# Mutating a nanobody against a response regulator receiver protein

The target is a response regulator receiver protein from Gammaproteobacteria.

Target sequence: MLGDDMREVVNILIVEDDEVDVESLKRLFDKKGIKNPVYRAANGVEALEIMRGENNRSKVPKPYVVLLDINMPLMNGIEMLKEMRNDEQLKDSIVFILTTSPRDEDKSISYQLNVAGYFLKQDIKELVNLLSLYWQLNEFPEG

Starting nanobody, numbered sequentially along its chain: DVQLQASGGGSVQAGGSLRLSCVASQNTSSFSVAGWYRQVPGSQRERVALILGRFLQQAGSVEGRFTISRDNAKNSIYLQMNNLKPEDSAVYYCRALDDSSYWGQGTQVTVSS

Backbone model:
């Protein structure tokens, strides 16, 4: 629980084309007590439309973090990330990369584009830990 | 326990620069989650910069003038503050999180016209 009525709920946008991977991630979040609202985009084009509020889509409410699968049809994750970083409204978005098969080139490019972390889908315990700590950063000290 | 020591504050004229430092007394495992905050009397602390994993960000309220950085070899994080304005005057605090939340005692920044 993030606290009372003075804190904003942080939303999670999962950008992933594989429904099985989305459901696996949701189950892991539930198991770890992560109750934050989850939104989904199946590819980079859809994700950008949701973030921008285009094509009659409702915007993902801010603040949000993006969990991005690099390997997607239509627009791969690196292409999407470049678009985000060149968009004045999206360039400061917090992005975590998820991948099944890491490549050194993609990891290097992702970090040059200011991602918060680069994780394997099968081993995302560190991602969950970082998210949990990030929620605490939105708390202010008492007295 | 970990203690954070913030320093580098002082008085400066508008348009000037300051660099704040925050040193941990013990190794705080890479400062994976950390930030800089500021507070004027009578107000709540405002976060002005964030470290989340390898993501570095400044708040929109500082208009691109602040840069957060990390030097794990020196067990430190920094806040480079450029083109300072009188409204940046405040006590600045560093914060780090791992199993617990740690705060520095603050360092005063005063920007005069």
């Amino acid at each position: 629980m993030l606290g009372d009525d003075m804190r904003e709920v942080v939303n999670i946008l999962i950008v992933e084309d594989d429904e099985v991977d989305v459901e696996s991630l949701k189950r892991l979040f539930d198991k770890k007590g992560i109750k934050n609202p989850v939104y989904r985009a199946a590819n980079g084009v859809e994700a950008l439309e949701i973030m921008r509020g285009e094509n009659n889509r409702s915007k993902v409410p801010k603040p949000y973090v993006v969990l991005l699968d690099i390997n997607m049809p239509l627009m791969n994750g690196i292409e999407m990330l470049k678009e985000m970083r060149n968009d004045e409204q999206l360039k400061d978005s917090i992005v975590f990369i998820l991948t099944t098969s890491p490549r050194d080139e993609d990891k290097s490019i992702s970090y040059q584009l200011n991602v918060a972390g680069y994780f394997l889908k099968q081993d995302i315990k560190e991602l969950v830990n970082l998210l949990s700590l990030y929620w605490q950063l939105n708390e202010f000290p008492e007295g | 326990d970990v203690q954070l020591q913030a320093s580098g504050g002082g008085s400066v004229q508008a348009g000037g620069s300051l660099r704040l430092s925050c040193v941990a007394s013990q190794n705080t495992s890479s400062f994976s989650v950390a930030g800089w905050y500021r507070q004027v009397p009578g107000s709540q602390r405002e976060r002005v910069a964030l470290i989340l994993g390898r993501f570095l960000q400044q708040a929109g309220s500082v208009e691109g003038r602040f840069t957060i950085s990390r030097d794990n070899a020196k067990n430190s994080i920094y806040l480079q503050m450029n083109n300072l304005k009188p409204e940046d005057s405040a006590v600045y605090y560093c914060r780090a999180l791992d199993d617990s939340s740690y705060w520095g005692q603050g360092t005063q920044v005063t920007v005069s016209s």

All structures and changes in binding described here come from prediction, not measurement.

## Step 1: S30→T + S32→L + R54→N

In the binder's CDR1 loop, S30 makes no lasting contact and S32 grazes target L130. In CDR2, R54 rests against target Y111 and shares a backbone hydrogen bond with A116. The predicted effect on binding is neutral, so the starting design remains the parent, the best design so far.

L32 now meets target L130, and N54 preserves the arginine's contacts. Binder Y37 and R95 lose contacts elsewhere, which may offset any gain.

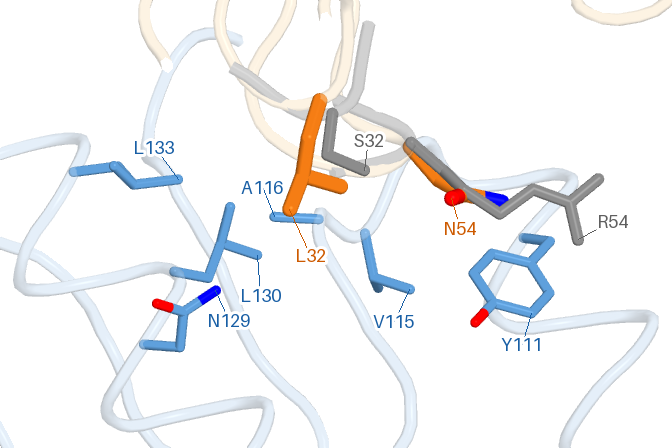
R54→N and S32→L near target Y111, A116 and L130, with old side chains gray, new ones orange and target residues blue. Throughout, dashed lines are the polar contacts of just the one model drawn; the text goes by what most predictions agree on, which may be fewer bonds.

## Step 2: S32→L + R54→A

S32, at the edge of target L130, again becomes leucine, while R54, against target Y111, shrinks to alanine. The computed verdict is improved binding, and this variant becomes the parent.

A54 keeps the backbone bond and fits against both Y111 and A116, while binder L50 gains contact with target Y134. L32 only brushes L130. Arginine's length and charge appear dispensable, though neither mutation is tested alone.

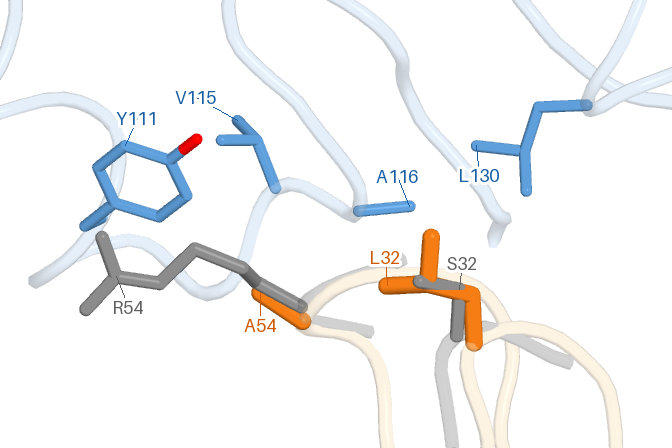
R54→A and S32→L with target Y111, V115, A116 and L130.

## Step 3: L50→D + R95→G

Binder L50 lies against target Y134. R95, in CDR3, touches target L137 and hydrogen-bonds to the backbone of Q136 and L137. The variant is predicted to engage the target far less strongly than the parent does.

No reliable binding geometry emerges. Placing a carboxylate beside a nonpolar helix surface and removing the arginine's hydrogen bonds could each be costly.

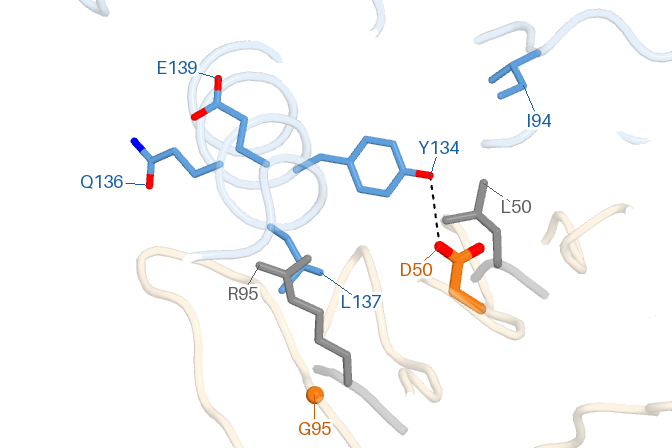
L50→D and R95→G with target Y134, Q136 and L137.

## Step 4: V33→A + G53→S

Binder V33 sits against the target's helical L130, L133 and L137, while G53 lightly touches A116 and L130. Judged against the parent, the modelled effect on binding is a large reduction.

The binder cannot be placed with confidence. Alanine probably covers the leucines less well, and serine may disturb a loop shape that glycine allows.

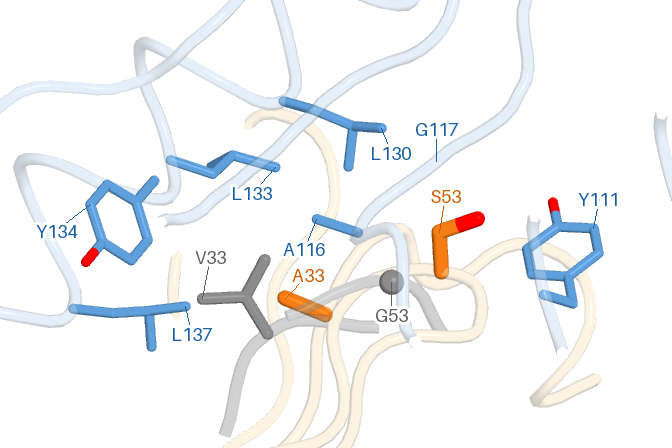
V33→A and G53→S with target A116, L130, L133 and L137.

## Step 5: A54→N + Q57→K + S101→D

Binder A54 contacts target Y111 and A116, Q57 hydrogen-bonds to the backbone of target D92, and S101 has no stable partner. The predicted verdict is reduced binding, and the parent stands.

N54 keeps the backbone bond to A116 but loses the packing against it. K57 only skims D92, and D101 stays out of contact. Giving up a hydrogen bond without gaining an ion pair may contribute to the decline.

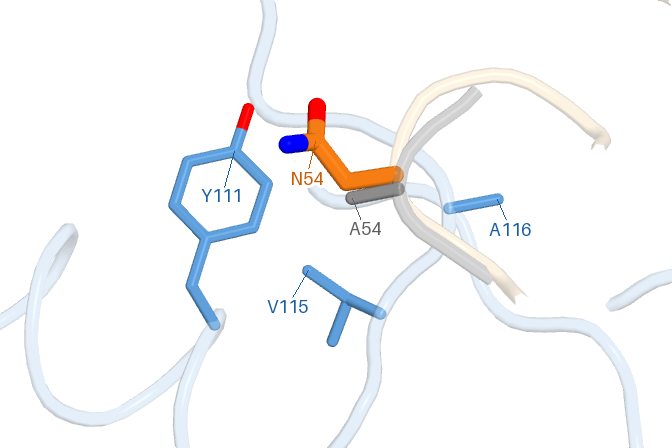
A54→N with target Y111, V115 and A116.

## Step 6: V33→I + L50→K + L97→M

All three binder residues face one target helix: V33 meets L130, L133 and L137, L50 meets Y134, and L97 meets L133, Q136 and L137. This variant is expected to bind much more weakly than the parent.

Its placement is too uncertain to reveal contacts. Lysine brings charge to a hydrophobic patch, and the other two side chains may fit it poorly.

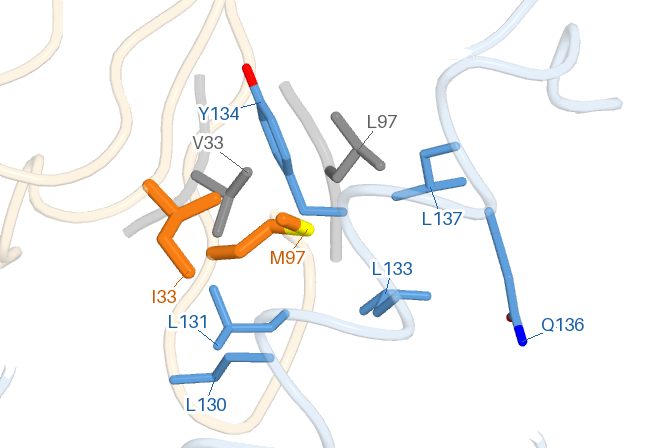
V33→I and L97→M with target L130, L133, Q136 and L137.

## Step 7: L50→V + G53→L

Binder L50, against target Y134, is shortened, while G53, just within reach of target A116 and L130, gains a side chain. The computed effect is a steep fall in binding relative to the parent.

There is no dependable model of the complex. Valine may fall short of the helix, or leucine may reshape CDR2.

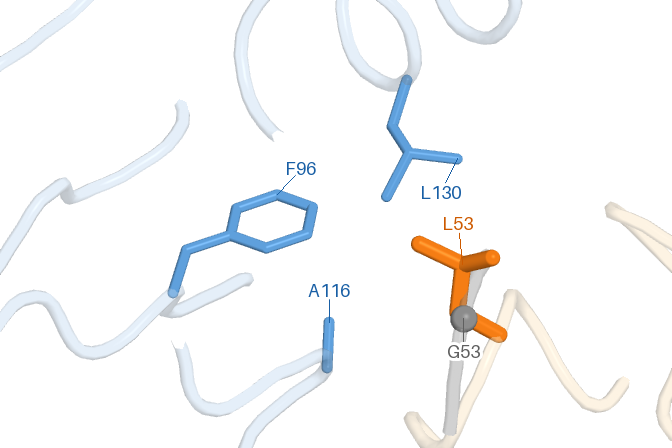
G53→L with target F96, A116 and L130.

## Step 8: A54→N + L56→K + Q57→K

In the parent, A54 rests on target Y111 and A116, L56 has no persistent contact, and Q57 bonds to the backbone of target D92. The verdict is improved binding in the prediction, and all three mutations are carried forward.

N54 adds hydrogen bonds to the backbone of target Y111 and V115, and the backbone of K56 bonds to target N114. Salt bridges join binder K57 to target D92 and binder E63 to target K91, although binder Y37, R47 and L50 lose contacts.

Step 5 shares N54 and K57, so the difference lies in gaining K56, keeping S101, or both. Plausibly, K56 helps seat the loop where its neighbors can reach their polar partners.

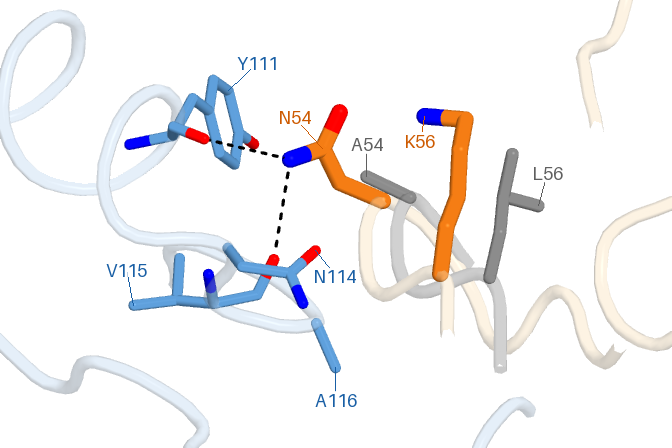
A54→N and L56→K with target Y111, N114, V115 and A116.

## Step 9: S30→V + N54→L + K56→L

Binder S30 has no regular partner, N54 bonds to the target backbone at Y111, V115 and A116, and K56 bonds through its backbone to N114. As modelled, the variant engages the target far less strongly than its new parent does.

No trustworthy arrangement is found. Leucine cannot make asparagine's side-chain hydrogen bonds, and restoring L56 may undo the loop's seating.

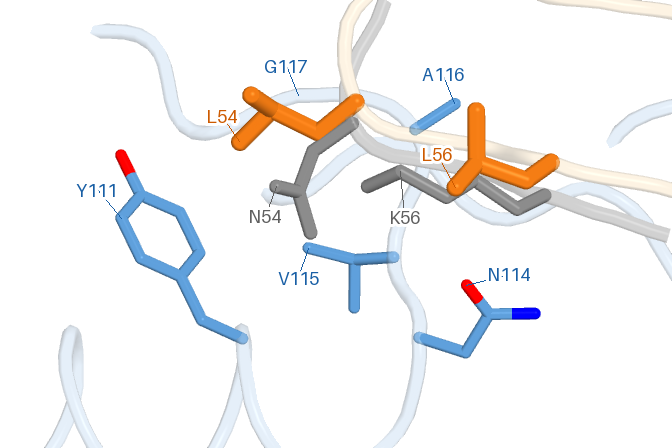
N54→L and K56→L with target Y111, N114, V115 and A116.

## Step 10: L50→D + L52→I

Binder L50 now only grazes target L137 and P141, whereas L52 nestles among target I94, L130 and Y134. The predicted effect on binding, judged against the parent, is a reduction.

D50 finds no lasting contact, and I52 lies against Y134 and L137. Binder N54 loses its bonds to Y111 and V115, and K57 loses its salt bridge. The altered branching or the new charge may displace CDR2 as a whole.

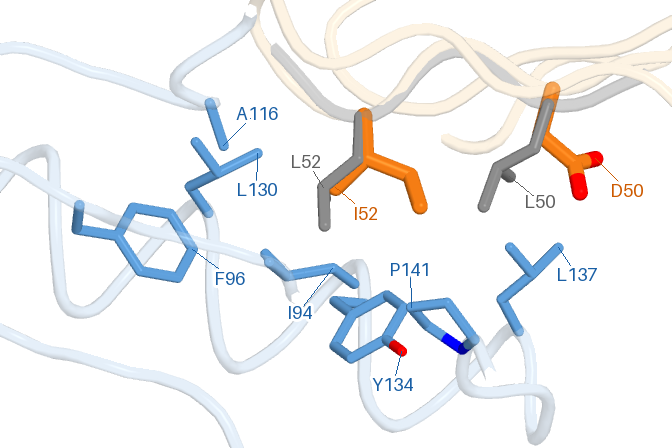
L52→I and L50→D with target I94, L130, Y134 and L137.

## Step 11: V33→F + K56→Y

Aromatic rings replace binder V33, which contacts target L133 and L137, and K56, whose backbone bonds to target N114. The computed verdict is greatly reduced binding, leaving the parent in place.

The new contacts cannot be assigned reliably. Phenylalanine may be too bulky against the helix, and tyrosine removes a positive charge near the target's acidic D92.

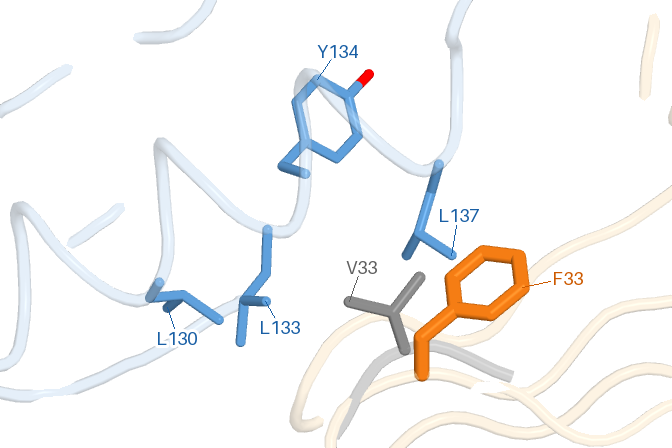
V33→F with target L130, L133, Y134 and L137.

## Step 12: L52→G + N54→D + L97→V

Binder L52 contacts target I94, L130 and Y134, N54 bonds to the target backbone, and L97 leans on target Q136 and L137. The variant is predicted to hold the target much less firmly than the parent does.

No convincing complex results. Trimming both leucines probably sacrifices hydrophobic contact, and aspartate lacks the amide with which asparagine donates hydrogen bonds.

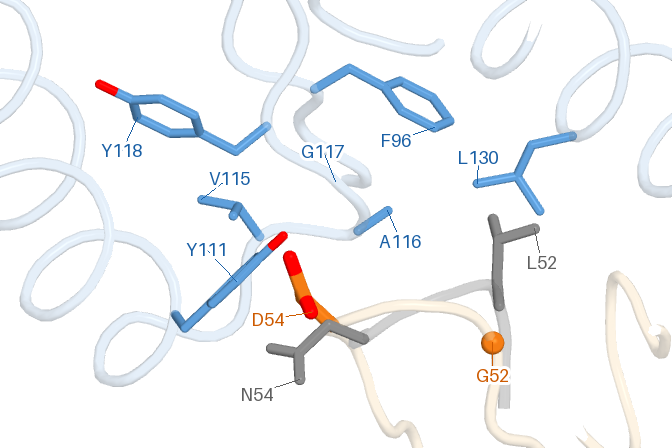
N54→D and L52→G, overlaid on the parent's pose, with target F96, Y111, V115 and L130.

## Step 13: T28→S + S100→G

Neither T28 in the binder's CDR1 nor S100 in its CDR3 touches the target consistently. The modelled effect on binding is an improvement, making this variant the parent.

S28 remains out of contact and G100 merely brushes target Q136. These contacts do not explain the gain.

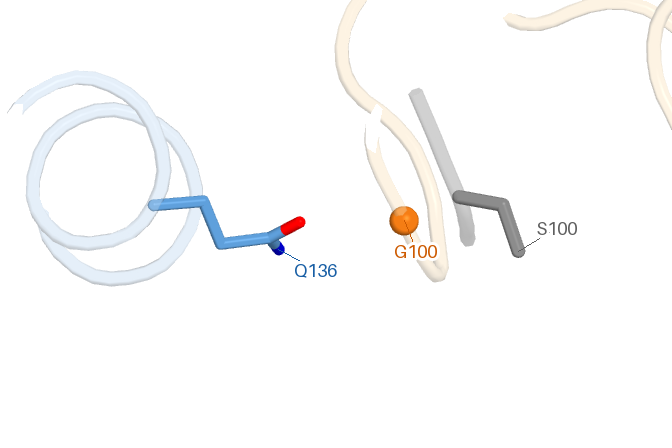
S100→G with target Q136.

## Step 14: G53→R + L97→I

Binder G53 sits at the fringe of target A116 and L130, and L97 rests on target Q136 and L137. The predicted verdict is reduced binding, so the parent is kept.

R53 nevertheless forms a salt bridge with target E126, hydrogen-bonds to Y111 and lies against A116, G117, F119 and L130. I97 adds target L133. Meanwhile, binder N54 loses its bonds to Y111 and V115, and binder L32 leaves L133. The added contacts may be worth less than those they displace.

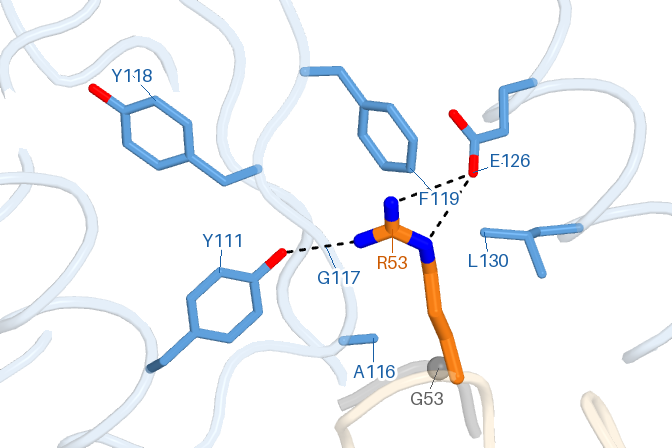
G53→R with target Y111, A116, F119, E126 and L130.

## Step 15: N54→D + F55→Y + D98→Y

Binder N54 bonds to the backbone of target Y111, V115 and A116. F55 lies among target D92, I94, N114 and A116, sharing a backbone bond with V115, while D98 skims target L133 and Q136. The variant is expected to engage the target far more weakly than the parent does.

Its binding geometry is unresolved. As in step 12, aspartate may be a poor partner for backbone carbonyls, though either tyrosine could also interfere.

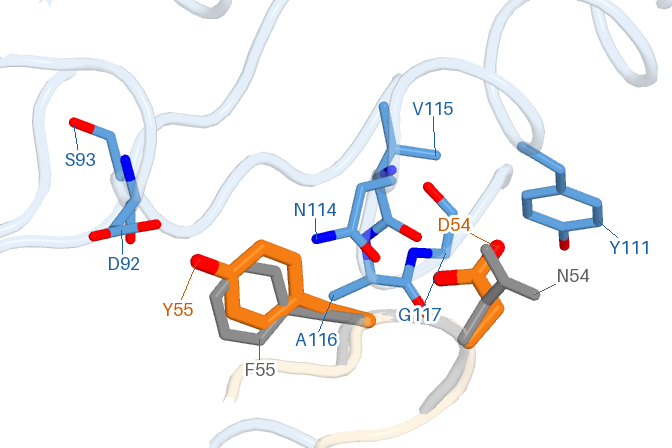
F55→Y and N54→D, overlaid on the parent's pose, with target D92, Y111, N114 and A116.

## The resulting design

The best design is that of step 13, carrying T28→S + S32→L + R54→N + L56→K + Q57→K + S100→G. It is predicted to bind far better than the starting nanobody, with moderate confidence in the modelled interface.

Final sequence: DVQLQASGGGSVQAGGSLRLSCVASQNSSSFLVAGWYRQVPGSQRERVALILGNFKKQAGSVEGRFTISRDNAKNSIYLQMNNLKPEDSAVYYCRALDDGSYWGQGTQVTVSS

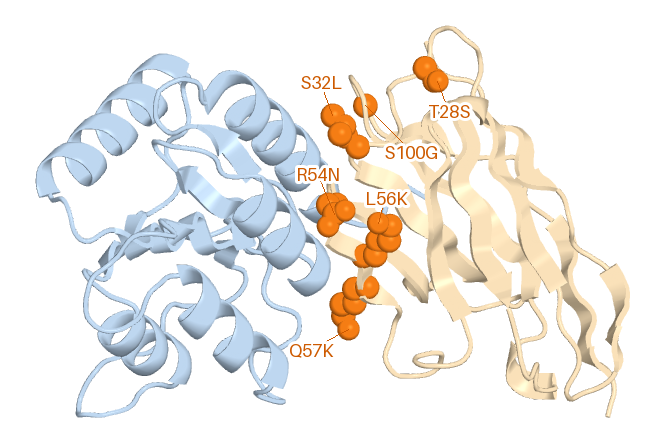
The final complex, with the target pale blue, the binder pale orange and side chains that differ from the start as orange spheres.

## What the target wants from a binder

The predictions favor a CDR2 that pairs with the target's backbone around N114 to A116. Asparagine suits binder position 54 when its amide reaches target Y111 and V115, as it does alongside F55, K56 and K57. Complementary charges flank this pairing, with binder K57 against target D92 and E63 against K91, while binder R95 meets target E142 elsewhere.

They also favor medium-sized aliphatic side chains, binder L32, V33, L50, L52 and L97, over the target helix from L130 to L137, with glycine retained at binder position 53.

Predicted binding falls in variants that put charge at binder position 50, resize V33, replace L52, G53, F55, R95 or L97, or put leucine or aspartate at 54. Each of these comes with other mutations, so the individual warnings are tentative. New contacts appear to be a poor trade when they cost N54 its hydrogen bonds to the target backbone.